The target is an L,D-TPase catalytic domain-containing protein from Hyphomicrobiales.

Target sequence: MRVHRQPDDTRKGIIVAENRTILCALGRSGPSVFKREGDGATPANRYLYPISGFFRADRVQRPKSALAFEALTPDDGWCDAPADANYNMPVKLPFGASHEVMTRQDKLYDIGIILDWNMPVAGRKRFGGSAIFFHLCKPGYTPTEGCIAVEEADMRWLLQYMTTDTRIFVHR

Starting minibinder sequence: DYFPFPKDPGARRFALRLLRILTERALRRGDYDRVKELRRDYLAEFKDPEMRKAIERVLREVEEEHRQ

Co-folded model of the target and the binder:
């Protein structure tokens, strides 16, 4: 699965998968090889692998997928504190360091996929980036803080083919 | 350099799920060196006795399932 930036706007992309092209939103800073925490960039020029998914069971039906999907609850958070031992991992709320609340008011996390950026496997890097997901987009494909975002219908279509062996490659 | 090991229950549960997924993928690809790296890196990052036992259990389970 390959992701290309649009020529006129590096914060928007095109996903090429299974002979289909799909519009997506990218990070507000566009694709970057040297992604860091808070820089607004989408990781580029390396394979990203899907791990598992999350969804709002109170809002949407569980996606049909080869990936494991878990329903979000109000006590689900994601740690984005670079100095915290739980950096770039899900946490249970209440949580004492900087974090996202996963049950967002908007629809962005109604369906989402965790990508393996800066995960515990070659050592997490402080400030290397956190919470790089594949999730639902805002109307008009407004930029993300580094995630890849698509419309719900496109997400459900992609999930028919996506596995933990799927390679997602964002071109710079 | 040494990254502090996670203590949050949610983070620990996720780390074990990730280890299972990565080990299964490595074995499907015949990448046994990758399995050794995963074991080494996880045991270096998660040092408490209970988590280390859980790591070894996940690795044994996945390896056994693969052989079957």
């Amino acid at each position: 699965m390959r992701v290309h930036r649009q020529p006129d706007d590096t914060r928007k992309g095109i996903i090429v998968a299974e002979n289909r092209t799909i519009l997506c939103a990218l990070g507000r800073s566009g694709p970057s090889v040297f992604k860091r925490e808070g820089d607004g960039a989408t990781p580029a020029n390396r394979y990203l692998y899907p791990i598992s998914g999350f969804f709002r069971a109170d809002r949407v039906q569980r996606p049909k997928s080869a990936l494991a999907f878990e329903a979000l609850t109000p006590d689900d958070g994601w740690c984005d504190a670079p100095a915290d031992a739980n950096y770039n991992m899900p946490v249970k709320l209440p949580f004492g360091a900087s974090h996202e609340v996963m049950t967002r008011q908007d629809k962005l996390y109604d369906i989402g996929i965790i990508l393996d950026w800066n995960m515990p496997v070659a050592g997490r890097k402080r400030f290397g980036g956190s919470a790089i997901f594949f999730h639902l987009c805002k109307p008009g494909y407004t930029p993300t803080e580094g995630c890849i975002a698509v419309e719900e219908a496109d997400m459900r279509w992609l999930l028919q083919y996506m596995t933990t062996d799927t390679r997602i490659f964002v071109h710079r | 350099d040494y990254f502090p090991f996670p203590k949050d229950p949610g983070a620990r549960r996720f780390a074990l799920r990730l280890l299972r997924i990565l080990t299964e993928r490595a074995l499907r690809r015949g990448d046994y060196d990758r399995v050794k790296e995963l074991r080494r890196d996880y045991l270096a990052e998660f040092k408490d006795p209970e988590m280390r036992k859980a790591i070894e259990r996940v690795l044994r389970e996945v390896e056994e399932e693969h052989r079957q």

All structures and binding outcomes here are computed predictions, not measurements.

## Candidate 1: A11→L

With A11→L, in helix 1, the binder ranks far lower than the starting sequence, which remains the working design. Alanine nestles against target N86 and M89 while its backbone hydrogen-bonds to that of P90. Leucine only rests on P90, and the binder's D8 loses its hold on target N86 and V91. The larger side chain probably prevents the two backbones from approaching closely.

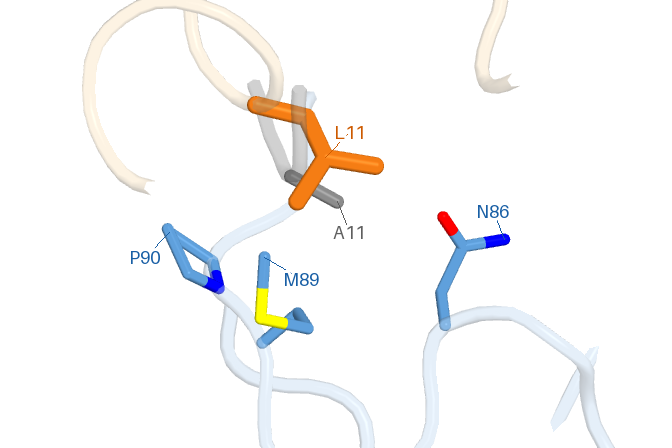
A11→L, with the old side chain in gray, the new one in orange, and target N86, M89 and P90 in blue. Throughout, dashed lines are the polar contacts of just the one model drawn; only those that persist from model to model count as bonds in the text.

## Candidate 2: I21→V

I21→V ranks higher and becomes the working design. Valine touches the same target residues as isoleucine, I51 and T164, while one turn along helix 1 the binder's R25 gains a hydrogen bond to the backbone of T164. Trimming a carbon may let the helix settle closer without giving up its nonpolar contact.

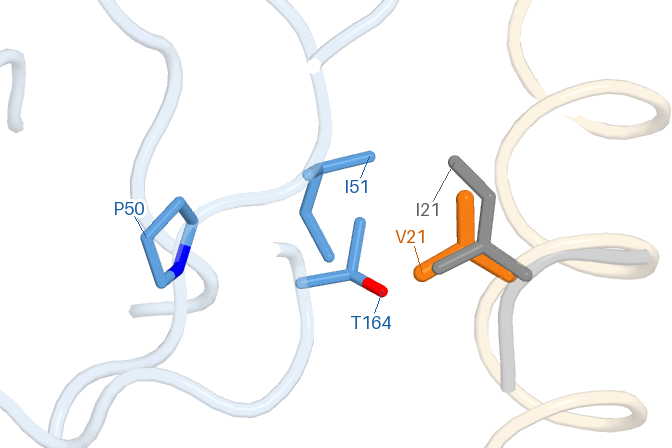
I21→V beside target P50, I51 and T164.

## Candidate 3: K7→N

The ranking hardly moves with K7→N, in the binder's N-terminal loop. Lysine only grazes target N86, whereas asparagine hydrogen-bonds to it through both backbone and side chain. Such bonds may do little more than replace bonds to water. The working design keeps K7.

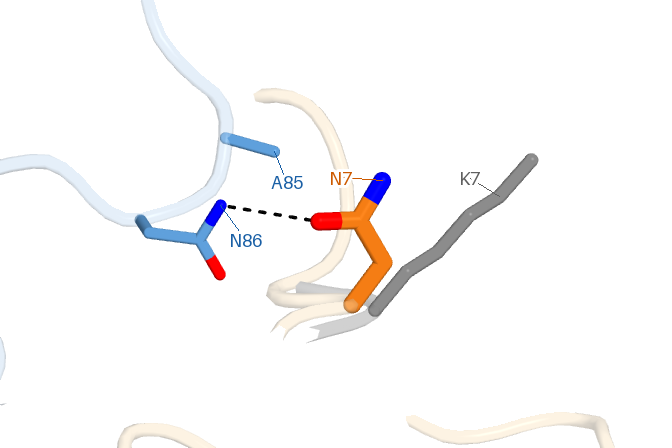
K7→N with target A85 and N86.

## Candidate 4: A11→R

A11→R is predicted to bind far worse and is dropped. Arginine reaches widely, lying along target N86, M89, P90 and V91 and hydrogen-bonding to N86 and the P90 backbone. However, alanine's backbone-to-backbone bond with P90 is gone, as is the bond from the binder's D8 backbone to target N86. Leucine loses these too, which suggests that added side-chain contacts cannot replace a close main-chain fit.

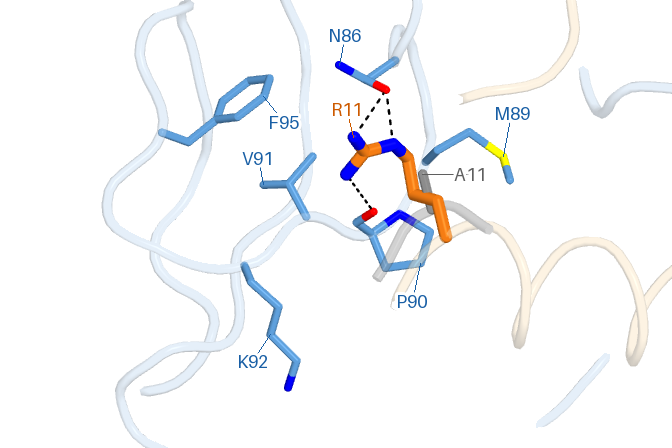
A11→R among target N86, M89, P90 and V91.

## Candidate 5: F3→Y + D8→S + R25→W

Together, F3→Y + D8→S + R25→W rank far lower, and none is kept. In the loop, tyrosine adds hydrogen bonds to target R126 but leaves Y87 and K125, and serine gives up aspartate's bonds to target N86 and K92. On helix 1, tryptophan preserves arginine's contacts with target Y49 and T164. The binder's A11 also comes away from target N86, M89 and P90. A loosened junction between loop and helix is a plausible cause, though no single mutation can be blamed.

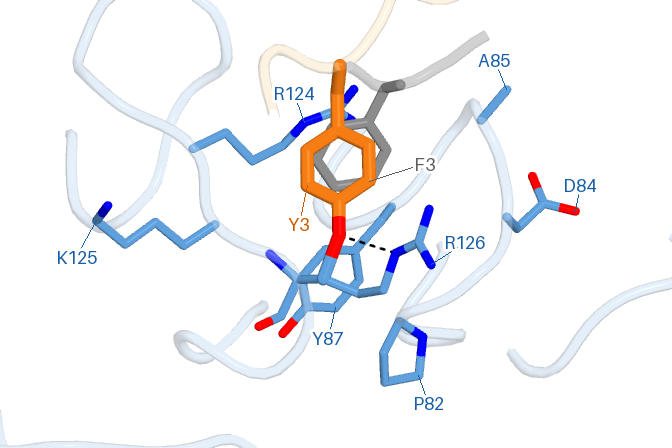
F3→Y with target Y87, R124, K125 and R126.

## Candidate 6: F3→L

F3→L ranks level with the working design, so F3 stays. Leucine still lies against target Y87, R124 and R126, trades K125 for A83, and pairs its backbone with that of R124. The binder's neighboring D1 and P4 pick up backbone hydrogen bonds as well. An aromatic ring seems dispensable here if another hydrophobic side chain fills the site.

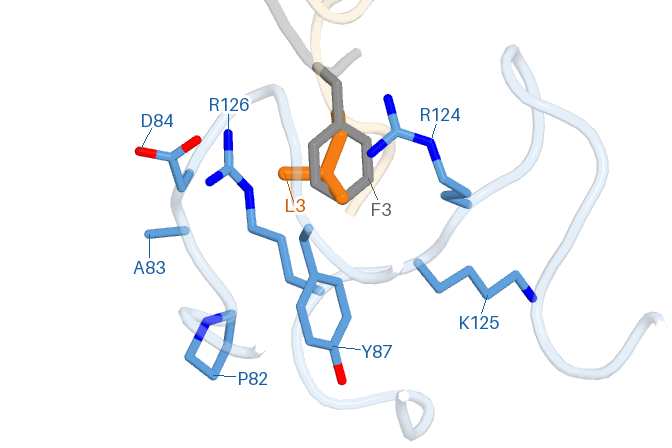
F3→L near target A83, Y87, R124 and R126.

## Candidate 7: R17→Y

Predicted binding is about the same with R17→Y, on helix 1. Arginine's salt bridge to target E70 gives way to a ring resting against target I51, S52 and A68. The new packing may roughly repay the lost charge pair. The mutation is not carried forward.

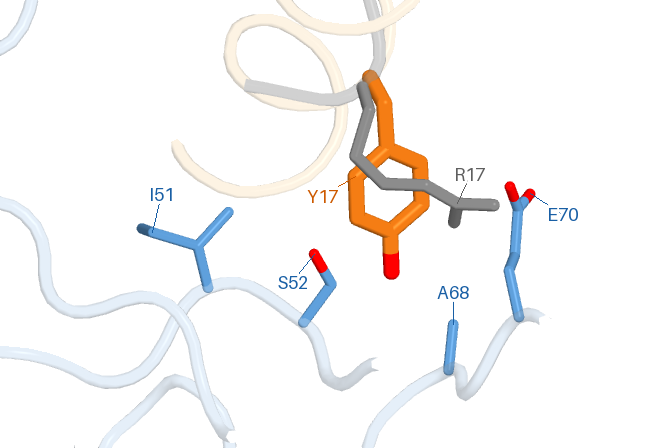
R17→Y with target I51, S52, A68 and E70.

## Candidate 8: R34→V

R34→V makes no real difference to the ranking and is set aside. Neither side chain at this helix 2 position keeps a lasting contact with the target, which fits the result. The binder's R25 loses its hydrogen bond to the target's T164 backbone, at no evident cost.

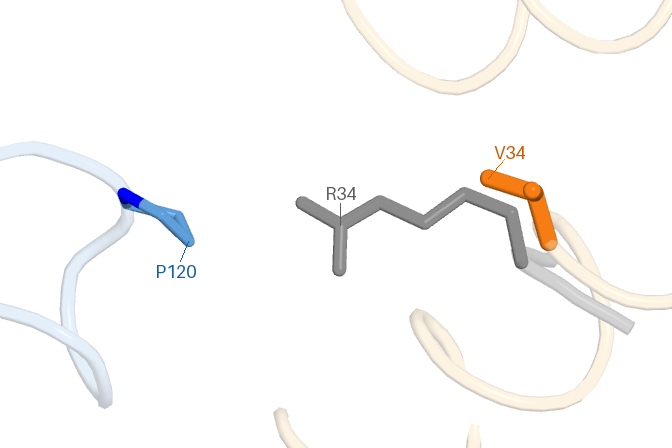
R34→V and target P120.

## Candidate 9: R28→K

The candidate carrying R28→K ranks about even with the working design, which keeps R28. Late in helix 1, lysine maintains the salt bridge to target D165 but lacks arginine's hydrogen bond to target T164. Either positive side chain can serve the acid, and the extra bond appears to matter little.

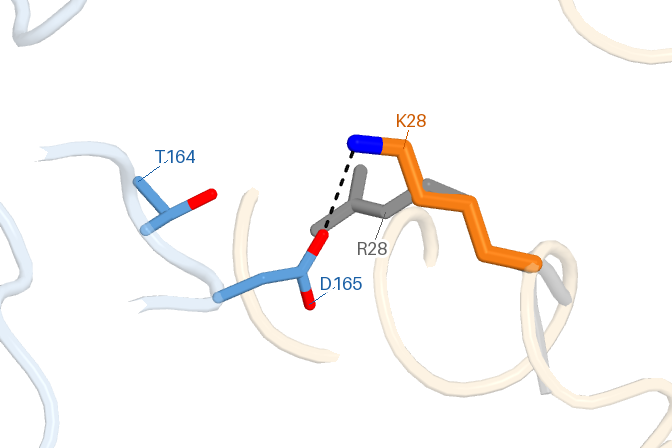
R28→K next to target T164 and D165.

## Candidate 10: L22→R + R25→N + D41→Y

L22→R + R25→N + D41→Y leaves the ranking essentially unchanged and is not adopted. Position 22, previously out of steady contact, forms a salt bridge with target D116. Asparagine at 25 loses the contact with target Y49 but hydrogen-bonds to both backbone and side chain of T164. On helix 2, position 41 shifts from target A122 to V121. Gains may be offsetting losses, so asparagine alone is not shown to be harmless.

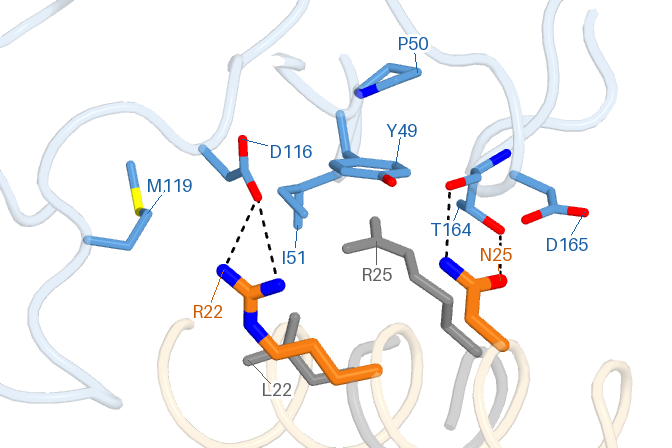
R25→N and L22→R with target Y49, D116 and T164.

## Candidate 11: F46→Y

F46→Y is predicted to bind about as well as the working design, and F46 stays. In the loop after helix 2, phenylalanine only brushes target V121, and tyrosine finds no stable partner on the target. The position seems too peripheral for an added hydroxyl to count.

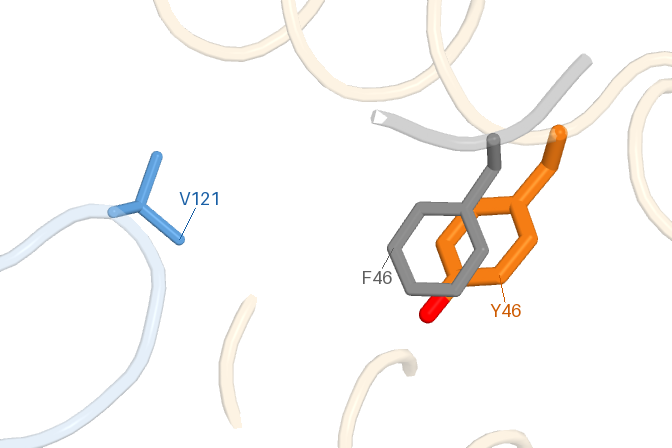
F46→Y and target V121.

## Candidate 12: F14→A

F14→A sends the design far lower in the ranking and is discarded. From helix 1, the phenylalanine ring fills a hydrophobic pocket lined by target I51, W78, P90, I114 and M119. Alanine reaches only P90. With no contacts lost elsewhere, the emptied pocket is the likely cause, marking F14 as a central anchor.

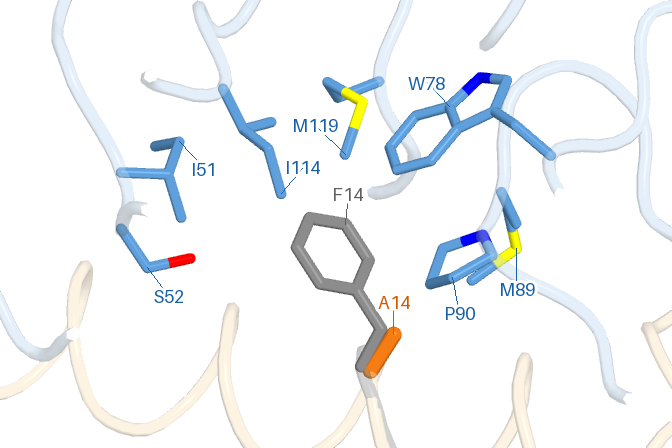
F14→A amid target I51, W78, P90, I114 and M119.

## Candidate 13: R29→K

R29→K ranks neither clearly higher nor lower, so R29 is retained. At this end of helix 1, arginine makes only glancing contact with target Y49 and D165, and lysine skims just Y49, leaving little to lose. The salt bridge between binder R17 and target E70 also lapses, again without a visible penalty.

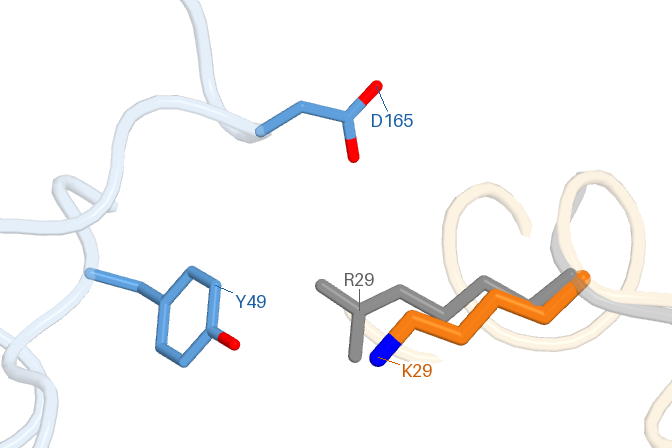
R29→K near target Y49 and D165.

## Candidate 14: G10→F + R13→K + R28→Q

Predicted binding is much worse for G10→F + R13→K + R28→Q, all on helix 1, and the working design stands. Phenylalanine covers target P90, V91 and K92, which glycine scarcely reaches, while the binder's D8 loses its contacts with target N86, V91 and K92. The other mutations remove salt bridges to target E70 and D165. The ring may crowd D8 out, but its effect cannot be separated from that of the lost charge pairs.

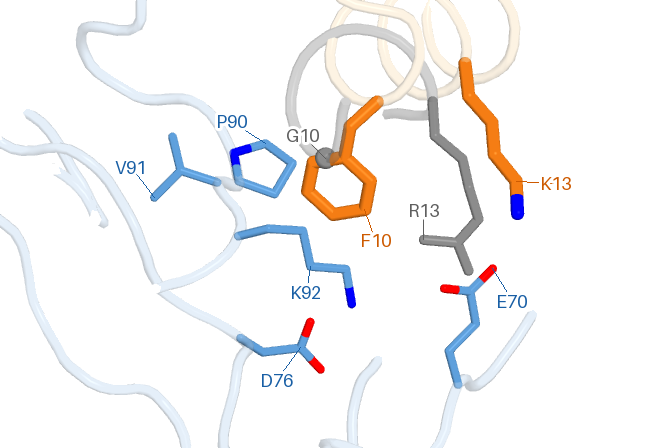
G10→F and R13→K with target E70, P90, V91 and K92.

## Candidate 15: Y2→D + R28→H + E45→F

Y2→D + R28→H + E45→F is predicted to bind better, and all three enter the working design. In the loop, aspartate makes a salt bridge with target R126 where tyrosine offered a backbone hydrogen bond. Histidine gives up arginine's bonds to target T164 and D165. On helix 2, phenylalanine stays against target V121 without glutamate's salt bridge to R124. An acid beside arginine and a nonpolar ring beside valine are both sensible matches, but the gain belongs to the set.

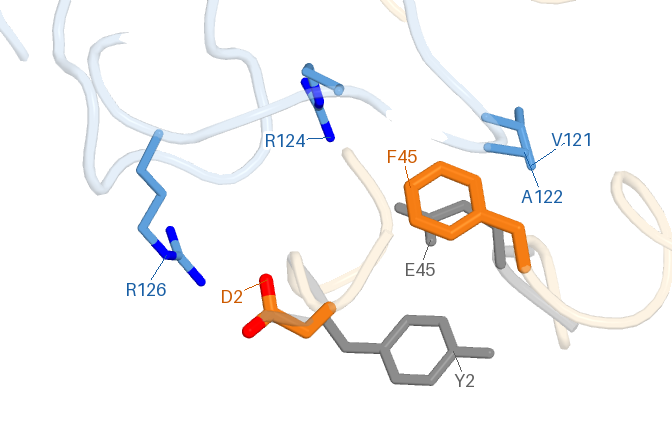
E45→F and Y2→D with target V121, A122, R124 and R126.

## Candidate 16: D2→Q + R25→M + F45→I

Against the updated working design, D2→Q + R25→M + F45→I ranks far lower and is dropped. Glutamine exchanges the salt bridge with target R126 for a backbone hydrogen bond. Methionine stays beside target Y49 but makes no bond to T164, and isoleucine touches target V121 and A122. The binder's R29 also loses a salt bridge to target D165. Weaker polar contacts at both ends of the interface may be responsible, though this candidate alone cannot say which matters.

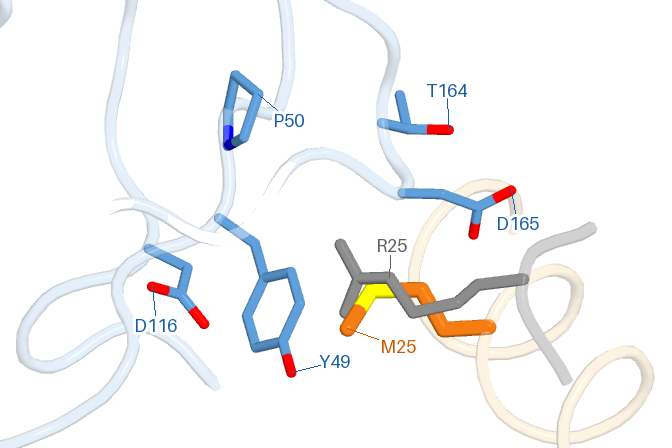
R25→M with target Y49, D116, T164 and D165.

## Candidate 17: F3→H

The loop mutation F3→H is predicted to bind far worse, so F3 remains. Phenylalanine lies among target Y87, R124, K125 and R126. Histidine leaves that site for target A85, which the binder's P4 no longer touches. Since leucine is tolerated, histidine is probably too polar for a surface made of a tyrosine ring and the carbon stems of basic side chains.

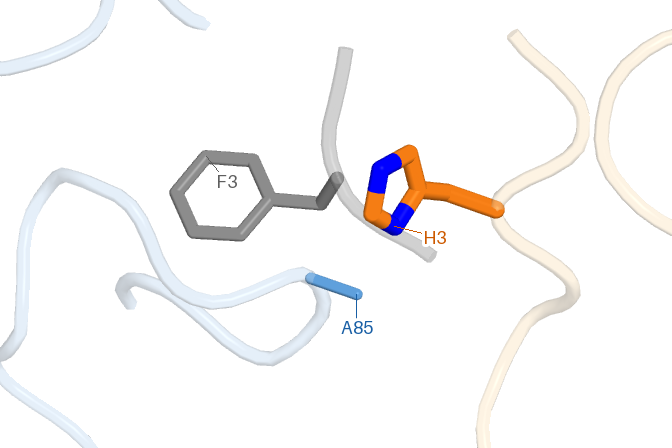
F3→H and target A85, with the old binder laid onto the new pose.

## Candidate 18: R25→M

On its own, R25→M ranks far lower and is not kept. Methionine preserves the contact with target Y49 but cannot donate a hydrogen bond to the T164 backbone. Binder L18 also parts from target P120, and binder R29 loses a bond to target Y49. This mutation could account for the fall of candidate 16. Because the T164 bond lapses harmlessly in candidate 8, the cause is more likely a wider unsettling of helix 1 against this polar patch than that bond alone.

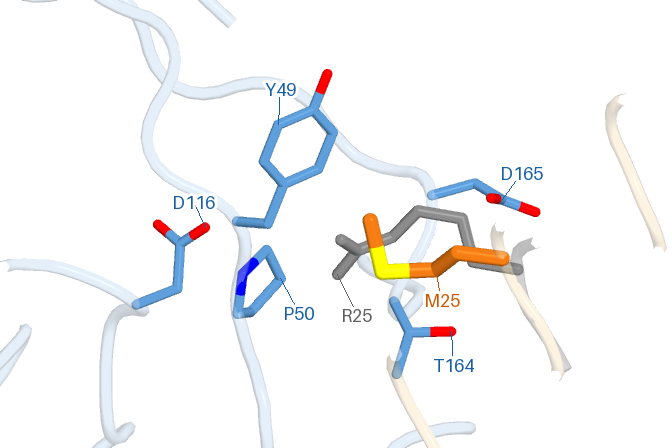
R25→M beside target Y49, P50, T164 and D165.

## Candidate 19: F5→E

F5→E ranks higher and is carried forward. Both side chains only skirt target A85, so direct contacts do not explain the gain. Elsewhere in the loop, binder D1 now meets target K125 and hydrogen-bonds to the R126 backbone, and binder P6 settles against target A85. Glutamate may suit this loosely contacting position better, and its charge may help draw the loop toward the target's basic stretch.

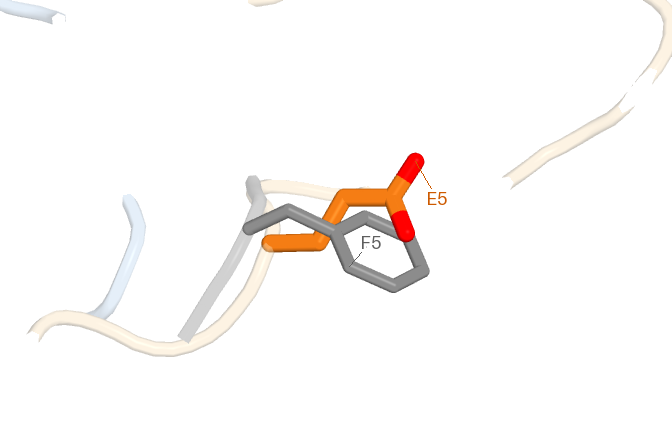
F5→E, with no target residue close enough to be drawn.

## Final design and target preferences

Candidate 19 is the best overall and ranks far higher than the start. It carries Y2→D + F5→E + I21→V + R28→H + E45→F, and its interface is predicted with confidence.

Final sequence: DDFPEPKDPGARRFALRLLRVLTERALHRGDYDRVKELRRDYLAFFKDPEMRKAIERVLREVEEEHRQ

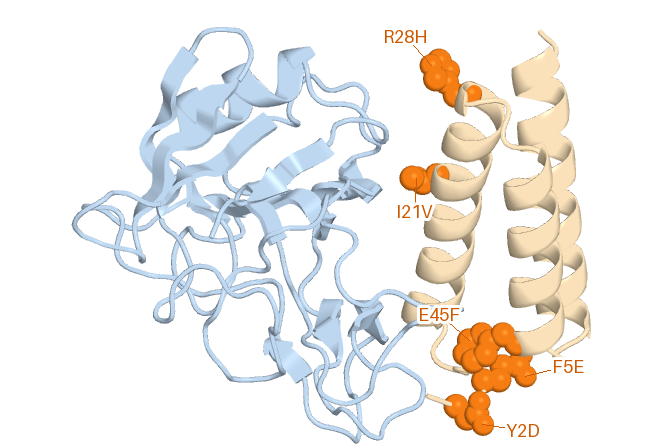
The whole final complex, with the target pale blue, the binder pale orange, and side chains that differ from the start as orange spheres.

The predictions favor a hydrophobic face on helix 1. A large ring at binder position 14 fills the pocket around target I51, P90, I114 and M119. Binder L18 and V21 extend that face, with valine preferred to isoleucine at 21. Where the helix begins, they favor a close fit: alanine at 11 and, on weaker evidence, glycine at 10 and aspartate at 8, preserving hydrogen bonds to target N86, P90 and K92.

In the N-terminal loop, position 3 does best with phenylalanine or leucine against target Y87 and R124 to R126. Acidic residues nearby are favored, as shown directly at 5 and only in combination at 2. Farther along helix 1, arginine is the best-supported choice at 25, able both to lie on target Y49 and to donate a hydrogen bond to T164. On helix 2, binder Y42 and F45 cover target V121, though neither is tested alone.

The changes to avoid are bulk at binder position 11, a small side chain at 14, histidine at 3 and methionine at 25. Positions 7, 17, 28, 29, 34 and 46 tolerate the single mutations tried without gaining from them. Added contacts do not by themselves improve predicted binding, least of all when they come at the cost of the close backbone fit.